Engineer: The target is FliS, a flagellar secretion chaperone from a Bdellovibrionales bacterium. The site spans several of its helices and a connecting loop.

Target sequence: MNNKKPINAYRTTQANTASRGTLLLMMYEGAIRFIRLAIAANEQGKHDEKLEKIKRARAIVQELQRTLDYEKGGSLAFQLDRLYGFVNNRLMRGSIEKEPKVLEEAIEVLQTLLGGWREAVQNFEHSDKAVQKTNK

Starting minibinder, 93 residues: MSKEELEKLLKALKVIKKVKGLLAIRLPENNKEYLRMFFGPDVLGDDDISDEEIDKAFAERKKKYPLRKDKDYESDEEALEEIKKILEEVAKE

Here is the predicted structure of the unmutated complex.
């Protein structure tokens, strides 16, 4: 029997209204989370789970690459693509290697980029509000 | 790669790219398909999007936006050198 307020319906509504910046941050957070889960699975000897989490992280990173707008983004888009290429390389090696070092490197790059994106998104939103207030 | 180099490069990259950040990113207009692709049915619940529609969306995105050929690194040193080259480019811009 279904409950009164399905949690899935709430999450669907929230996700459907997410801003572009919020979606980007969710993708980064999701990829990082999957890599952390892969490292945990690796430590527990759960190799099938490790590979599944790496596959999930790779799918997100590849989609980040597909979202790049090279015409509007210029050199930034190419630089991001090359950074994502490094991450993909670390993820592929992490699926084979017993040591988690390359997976930790992937997290470091993604966590680092996430930090920059959070500040960029926050500054964009605050700048819009400040401009509107100043123009009044 | 050392934490010191990454942290230094993070600061430069953050400052420069935050101003131009969202212009470099083209996200799909249909967030339901996007969420389904990465978060699965656990998040979407009662949506109308079939697995076939999701598979088609993945195939269409792969066809429309093929990934650029990644450089295959022969060593960890070569991979680190690529990161350093990227950061040198950012520093010069």
């Amino acid at each position: 029997m279904n409950n009164k307020k399905p949690i899935n319906a709430y999450r669907t509504t929230q996700a459907n209204t997410a801003s572009r910046g919020t979606l980007l941050l969710m993708m980064y957070e999701g990829a990082i989370r999957f890599i952390r889960l892969a490292i945990a699975a690796n430590e527990q000897g759960k190799h099938d789970e490790k590979l599944e989490k790496i596959k999930r992280a790779r799918a997100i990173v590849q989609e980040l690459q597909r979202t790049l707008d090279y015409e509007k983004g210029g050199s930034l888009a190419f630089q991001l693509d090359r950074l994502y290429g490094f991450v993909n390389n670390r993820l592929m090696r992490g699926s084979i290697e017993k040591e988690p070092k390359v997976l930790e490197e992937a997290i470091e790059v993604l966590q680092t980029l996430l930090g920059g994106w959070r500040e960029a998104v926050q500054n964009f939103e605050h700048s819009d509000k400040a401009v509107q207030k100043t123009n009044k | 790669m050392s934490k010191e180099e990454l942290e230094k490069l993070l600061k430069a990259l953050k400052v420069i790219k935050k101003v131009k950040g969202l212009l470099a990113i083209r996200l799909p207009e249909n967030n339901k398909e996007y969420l389904r692709m990465f978060f699965g049915p656990d998040v979407l619940g009662d949506d109308d999007i079939s697995d076939e529609e999701i598979d088609k969306a993945f195939a269409e995105r792969k066809k429309k936006y093929p990934l650029r050929k990644d450089k295959d690194y022969e060593s960890d040193e070569e991979a680190l050198e690529e990161i350093k080259k990227i950061l040198e480019e950012v520093a010069k811009e």

Analyst: Every structure and binding effect here is a computer prediction, with nothing measured. Each trial mutates the incumbent, the best binder so far, and is judged against it.

Engineer: What happens in trial 1, with V15I, N31P and D70Q?

Analyst: Binder V15 has no stable contact, N31 meets target L23 and hydrogen-bonds to the A18 backbone, and loop residue D70 grazes target Q65, G85 and N88. The set is predicted to be neutral, so the start stays. I15 reaches target E119 and Q70 hydrogen-bonds to target Q65, while proline gives up the A18 bond. Gains and losses may cancel.

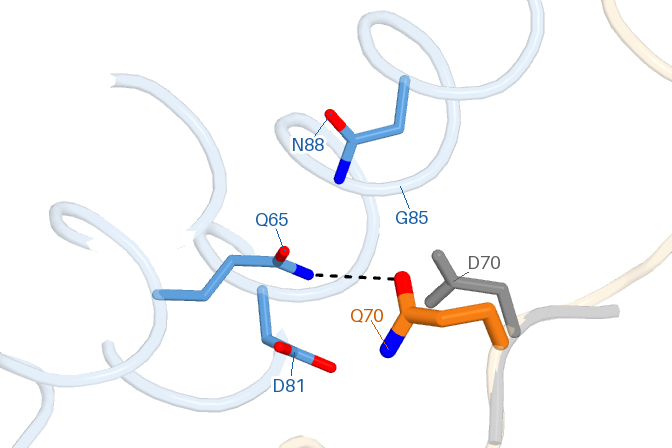
D70Q near target Q65, D81, G85 and N88, with the old side chain gray, the new one orange and target residues blue. Dashes in these pictures mark polar contacts in a single prediction; only those that persist from model to model count as bonds in the text.

Engineer: And if N31P comes with K18F?

Analyst: K18, in a binder loop, has no lasting partner, and N31 is as before. This pair underperforms in silico. F18 lies against target G116 and W117, and P31 again loses the hydrogen bond. Since proline also appears in the neutral set, phenylalanine is the likelier cause, despite its added packing.

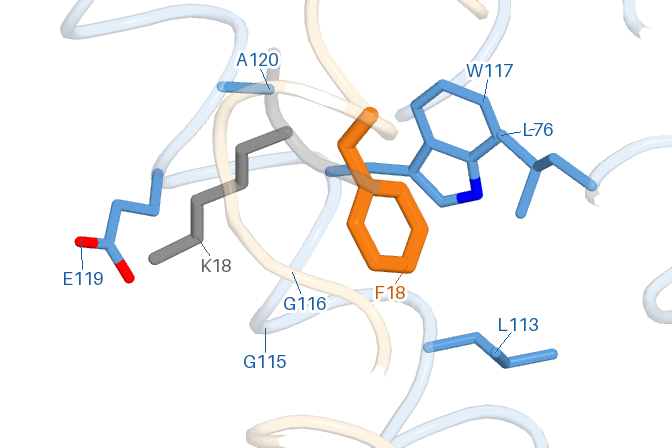
K18F beside target L113, G116, W117 and A120.

Engineer: Trial 3 combines R26Y, Y34H and E89H. What do those positions hold?

Analyst: Binder R26 hydrogen-bonds to the backbone of target T67 and L68, Y34 contacts target M27 and E63, and E89 forms a salt bridge with target R82. The combination is predicted to be deleterious. Y26 only skims the target, H34 keeps E63 but loses M27, and H89 drops the bridge. Any of these losses could matter.

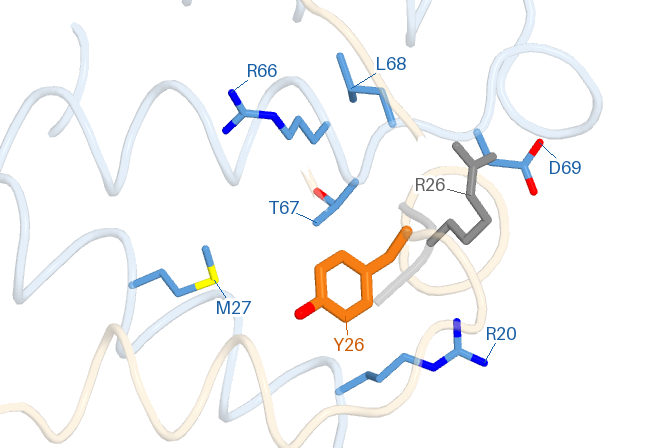
R26Y near target R20, T67, L68 and D69.

Engineer: How about the loop mutations V19N and L44A?

Analyst: Binder V19 makes no consistent contact, while L44 has a backbone hydrogen bond to target T12. The variant outperforms the start in silico and becomes the incumbent. Neither new residue steadily touches the target, so the contacts don't explain the gain.

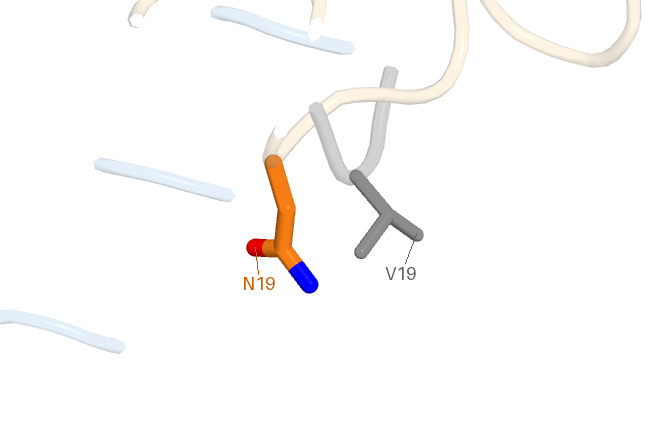
V19N, with no target residue near enough to draw.

Engineer: What do N19V and D70Y do in trial 5?

Analyst: Neither loop residue engages the target in the incumbent. The pair underperforms in silico. V19 rests on target A120 and F124, and Y70 hydrogen-bonds to target Q65 while covering G85 and N88. These additions don't account for the loss, though undoing V19N may contribute.

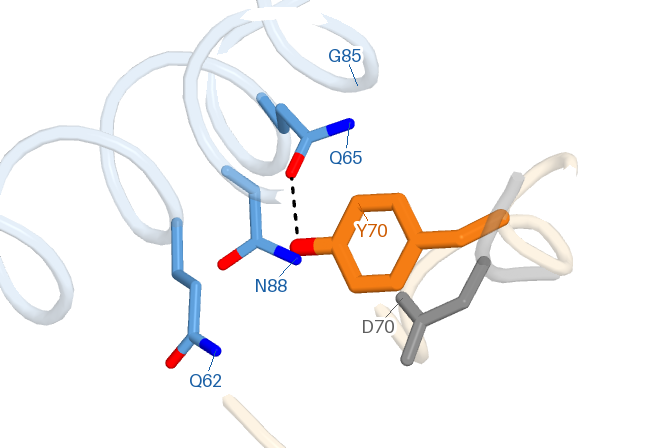
D70Y among target Q62, Q65, G85 and N88.

Engineer: Trial 6 brings V15I and N31P together with E33L. How does it compare?

Analyst: Binder V15 now touches target E119. In helix 2, N31 touches target L23 and E33 has no partner. The trio is predicted to be beneficial and is carried forward. I15 keeps the same contact, P31 brushes target A15 and L23, and L33 stays off the interface. Proline might steady the start of its helix, but no mutation is isolated.

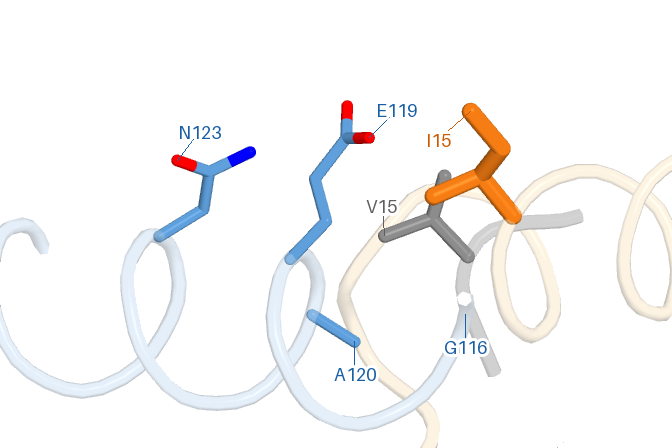
V15I beside target G116, E119, A120 and N123.

Engineer: What about V43A, L67Y and Y73E?

Analyst: All lie in binder loops. V43 grazes the target's N-terminal stretch, L67 sits against target Q62, Q65 and R66, and Y73 against target F86 and N89. In silico, the variant underperforms. Y67 loses R66, and A43 and E73 hold nothing, so lost packing is a plausible cause.

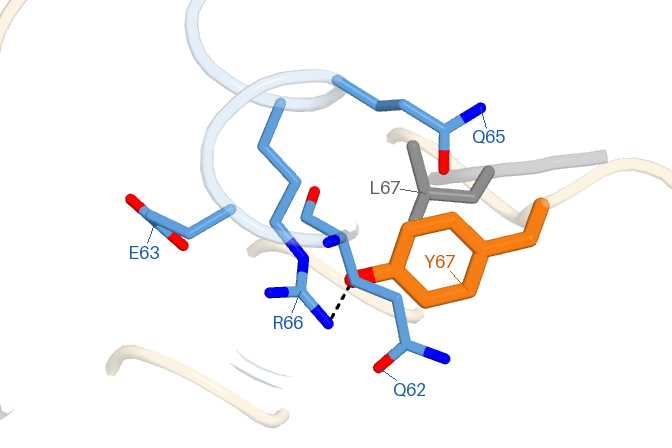
L67Y near target Q62, E63, Q65 and R66.

Engineer: How does trial 8 fare, with V43I, R61D and E89K?

Analyst: Binder V43 is peripheral, while R61 in helix 3 pairs with target E63, and E89 in helix 4 with target R82. The predicted effect is deleterious. I43 finds no partner, both salt bridges disappear, and D61 puts a negative charge beside negative E63. The charge reversals probably spoil the electrostatic match.

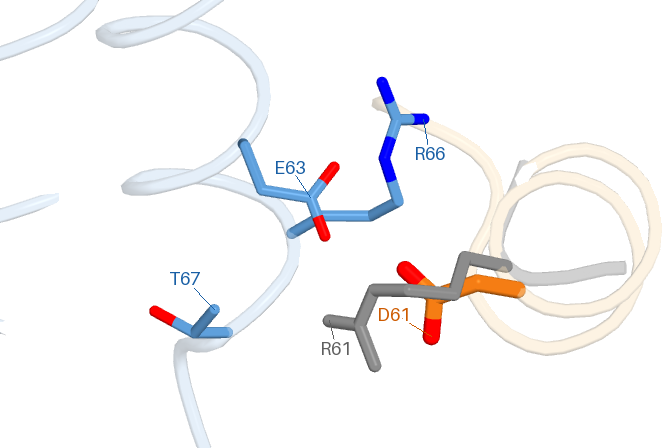
R61D beside target E63, R66 and T67.

Engineer: And E5S, A44L and D70Q?

Analyst: Binder E5 lies near the like-charged target E108, A44 grazes target T12, and D70 bridges to target R58 and touches M92. This design outperforms the incumbent in silico and replaces it. S5 hydrogen-bonds to E108, Q70 switches to a hydrogen bond with target Q65, and the restored L44 has no stable contact. Relief of repulsion is an attractive explanation, though the mutations aren't separated.

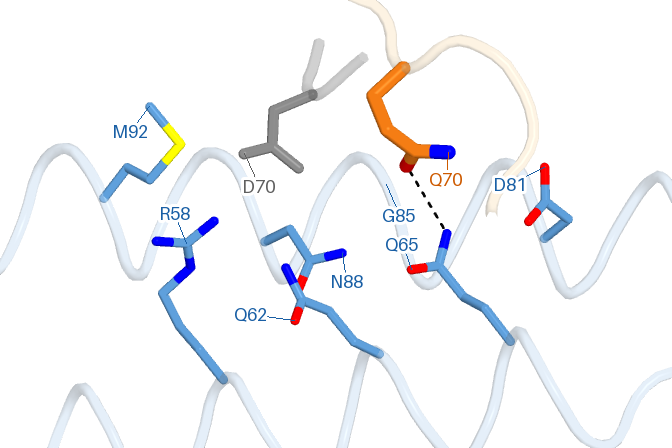
D70Q among target R58, Q65, D81 and M92.

Engineer: Trial 10 has S5I, A24H and L67P. What changes?

Analyst: Binder S5 bonds to target E108, A24 pairs backbone to backbone with target D69, and L67 covers target Q62, Q65 and R66. The set underperforms in silico. H24 keeps its backbone bond and adds target K72 and G73, but I5 loses its hydrogen bond and P67 disengages. Those losses may outweigh the additions.

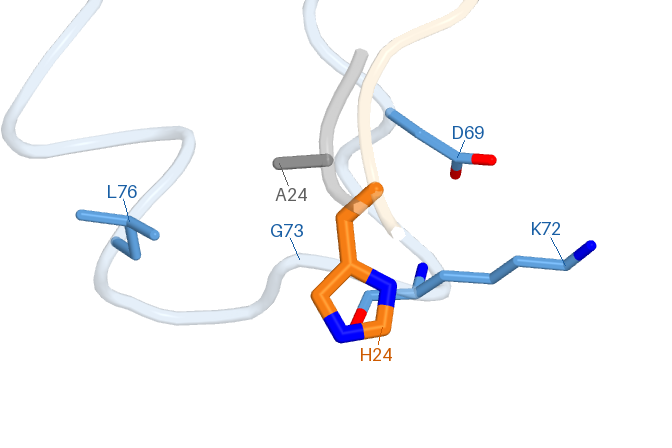
A24H near target D69, K72, G73 and L76.

Engineer: What follows from I16W, D47L and R61N?

Analyst: Binder I16 nestles against target L76, G116 and W117, D47 has no partner, and R61 bridges to target E63. Together they are predicted to be deleterious. W16 reaches further, to target L24, Y28, L80 and L113, L47 remains unengaged, and N61 offers E63 only a hydrogen bond. The lost charge pair or tryptophan's bulk could be responsible.

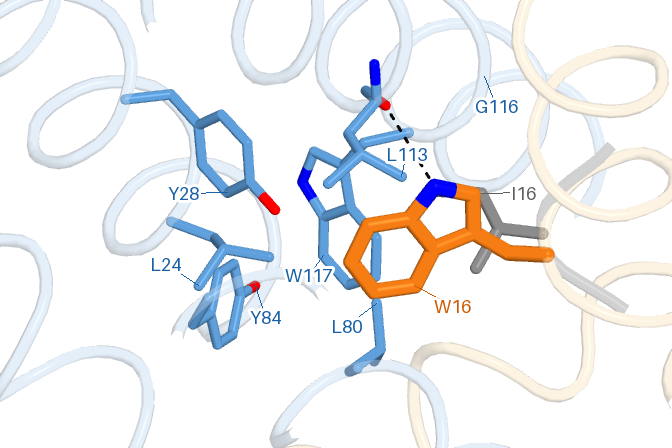
I16W among target L24, Y28, L80, L113 and W117.

Engineer: And trial 12, with N30P, R61L and E82N?

Analyst: Binder N30 is off the interface, while R61 and E82 form salt bridges with target E63 and R82, respectively. The variant underperforms by a wide margin in silico. L61 merely brushes target R66, and P30 and N82 have no steady partners. Removing charge pairs from separate helices is the likely cost, though proline may also strain its loop.

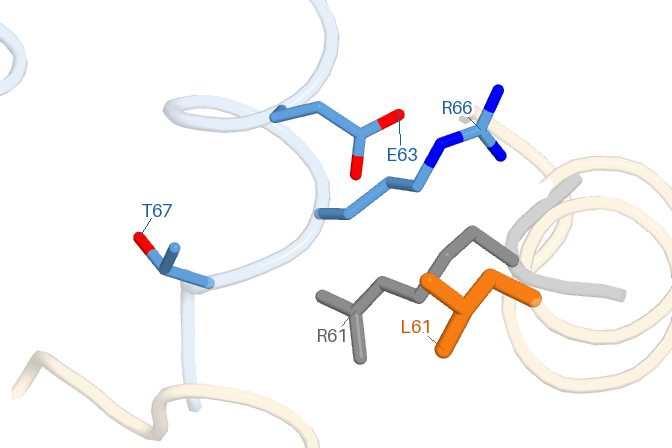
R61L near target E63, R66 and T67.

Engineer: How do Y65Q, K85Y and I86L do?

Analyst: Binder Y65 holds target R66 through packing and a backbone bond. In helix 4, K85 grazes target R82, and I86 fits against target Q79, R82 and L83. The prediction is a deleterious change. Q65 and L86 of the binder keep their predecessors' contacts, and Y85 has none. Binder R26 loses some contacts elsewhere, but the cause is unclear.

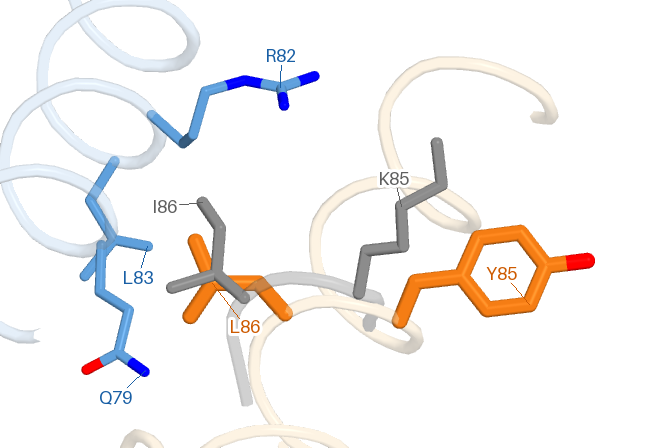
I86L and K85Y beside target Q79, R82 and L83.

Engineer: Trial 14 makes L13M, N19R and E93L. With what result?

Analyst: Binder L13 touches target L83 and L113, N19 now hydrogen-bonds to target N123, and E93 to target S75 and Q79. It underperforms in silico. M13 adds target L80, but R19 keeps only packing, L93 lets go, and binder K17 loses its bond to Q79. Extra nonpolar contact apparently fails to replace the hydrogen bonds.

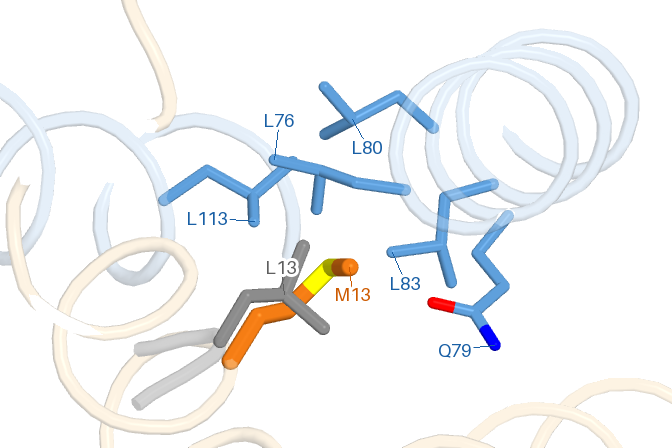
L13M among target L76, L80, L83 and L113.

Engineer: What about L67V with Q70K?

Analyst: Binder L67 spans target Q62, Q65 and R66, and Q70 hydrogen-bonds to that same Q65. The pair is predicted to be deleterious. The shorter valine no longer reaches Q62 and lysine finds no partner, which probably loosens this loop's hold on the target helix.

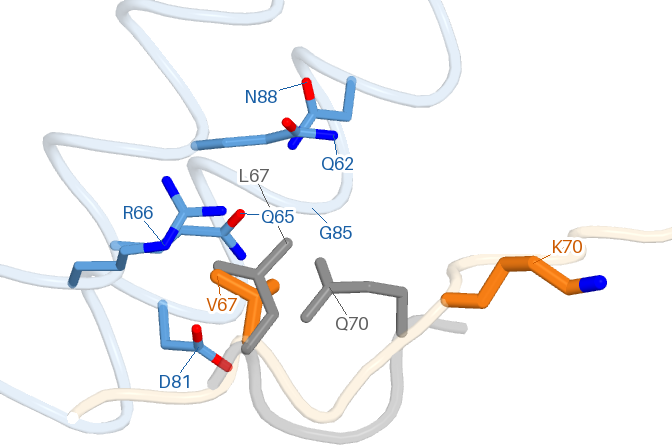
L67V and Q70K near target Q62, Q65, R66 and D81.

Engineer: And L27N, P31H and I83W in trial 16?

Analyst: Binder L27, P31 and I83 rest on target R20, L23 and F86, respectively. The incumbent outperforms this variant in silico. Those contacts survive, H31 adds target N16 and a bond to the A18 backbone, and W83 adds target V109. The contacts leave this result unexplained.

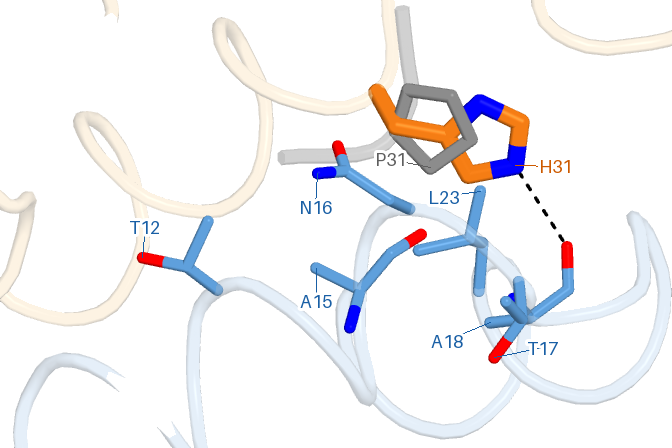
P31H beside target A15, N16, A18 and L23.

Engineer: What comes of I15H, I16L and A24D?

Analyst: Binder I15 touches target E119, I16 meets target L76, G116 and W117, and A24 has its backbone bond with target D69. The mutations are predicted to be deleterious. H15 gains a hydrogen bond to E119 and D24 adds target K72 and G73, but L16 loses L76 and binder I25 loses W117. A poorer hydrophobic fit may be the reason.

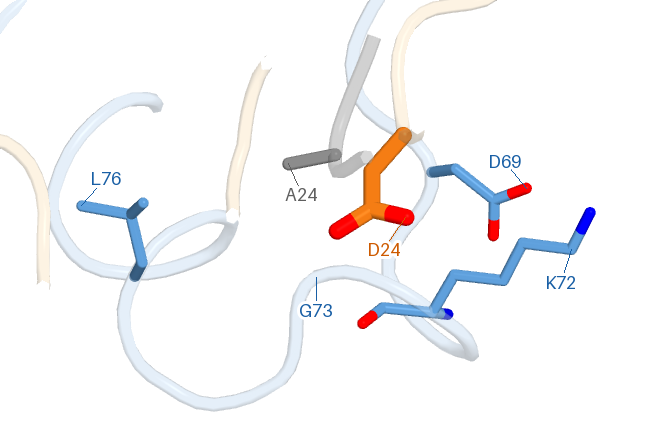
A24D near target D69, K72, G73 and L76.

Engineer: Trial 18 consists of S5E, G21T and E89Y. How does it go?

Analyst: Binder S5 bonds to target E108, G21 in helix 1 skims target L76 and W117, and E89 pairs with target R82. It underperforms heavily in silico. E5 again puts like charges together, T21 only grazes W117, and Y89 forfeits the salt bridge. Both electrostatic changes plausibly contribute.

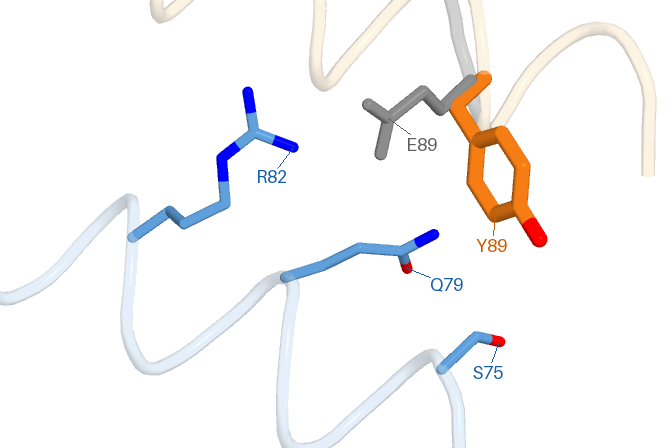
E89Y beside target S75, Q79 and R82.

Engineer: And I16Y, Y73Q and D76Q?

Analyst: Binder I16 occupies the patch at target L76, G116 and W117, Y73 touches target N89, and D76 in helix 4 bridges to target R90 and R93. The set is predicted to be strongly deleterious. The binder shifts position. Y16 keeps L76 but leaves G116 and W117, bonding to the target G73 backbone, Q73 disengages, and Q76 trades its bridges for contact with target F86. Lost anchoring at either site could drive the shift.

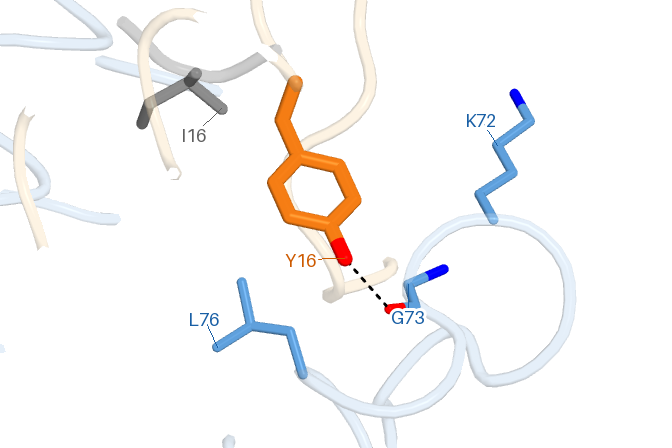
I16Y near target K72, G73 and L76, with the old binder laid onto the new pose.

Engineer: Which design is best overall?

Analyst: The one from trial 9, carrying E5S, V15I, V19N, N31P, E33L and D70Q, with position 44 back to leucine. It far outperforms the start in silico, and its interface is predicted with confidence.

Final sequence: MSKESLEKLLKALKIIKKNKGLLAIRLPENPKLYLRMFFGPDVLGDDDISDEEIDKAFAERKKKYPLRKQKDYESDEEALEEIKKILEEVAKE

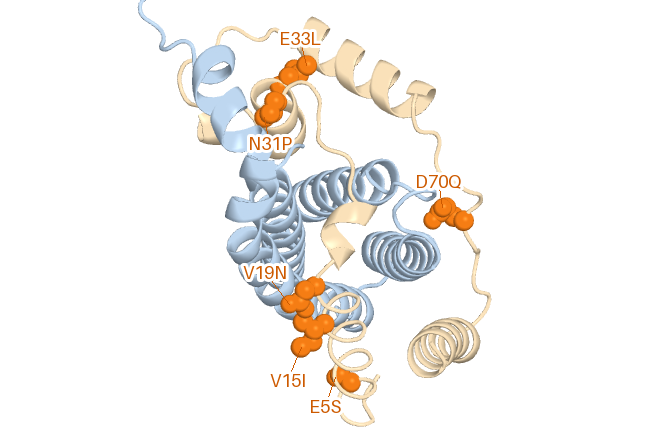
The final complex, with the target pale blue, the binder pale orange and side chains that differ from the start as orange spheres.

Engineer: So what does this target want from a binder?

Analyst: The mutations come in groups, so advice on single positions is inference. The predictions favor matched charges: binder R61 against target E63, E82 and E89 against target R82, and D76 against target R90 and R93. They also favor neutral hydrogen-bonding side chains at binder positions 5, 19 and 70, facing target E108, N123 and Q65.

For packing, they favor medium-sized aliphatic residues: binder I16 by target L76 and W117, L67 along target Q62, Q65 and R66, I83 on target F86, and I86 by target L83. The modelled interface also rests on binder aromatics Y34, F38 and F39 around target M27, and on backbone bonds from binder A24 and R26 to target D69 and T67.

The predictions disfavor removing or reversing the paired charges, placing an acid beside target E108, and shortening binder L67. They also give no support to adding bulk just to touch more surface, since variants with larger aromatics at binder positions 16, 18, 70 and 83 make new contacts and still underperform in silico.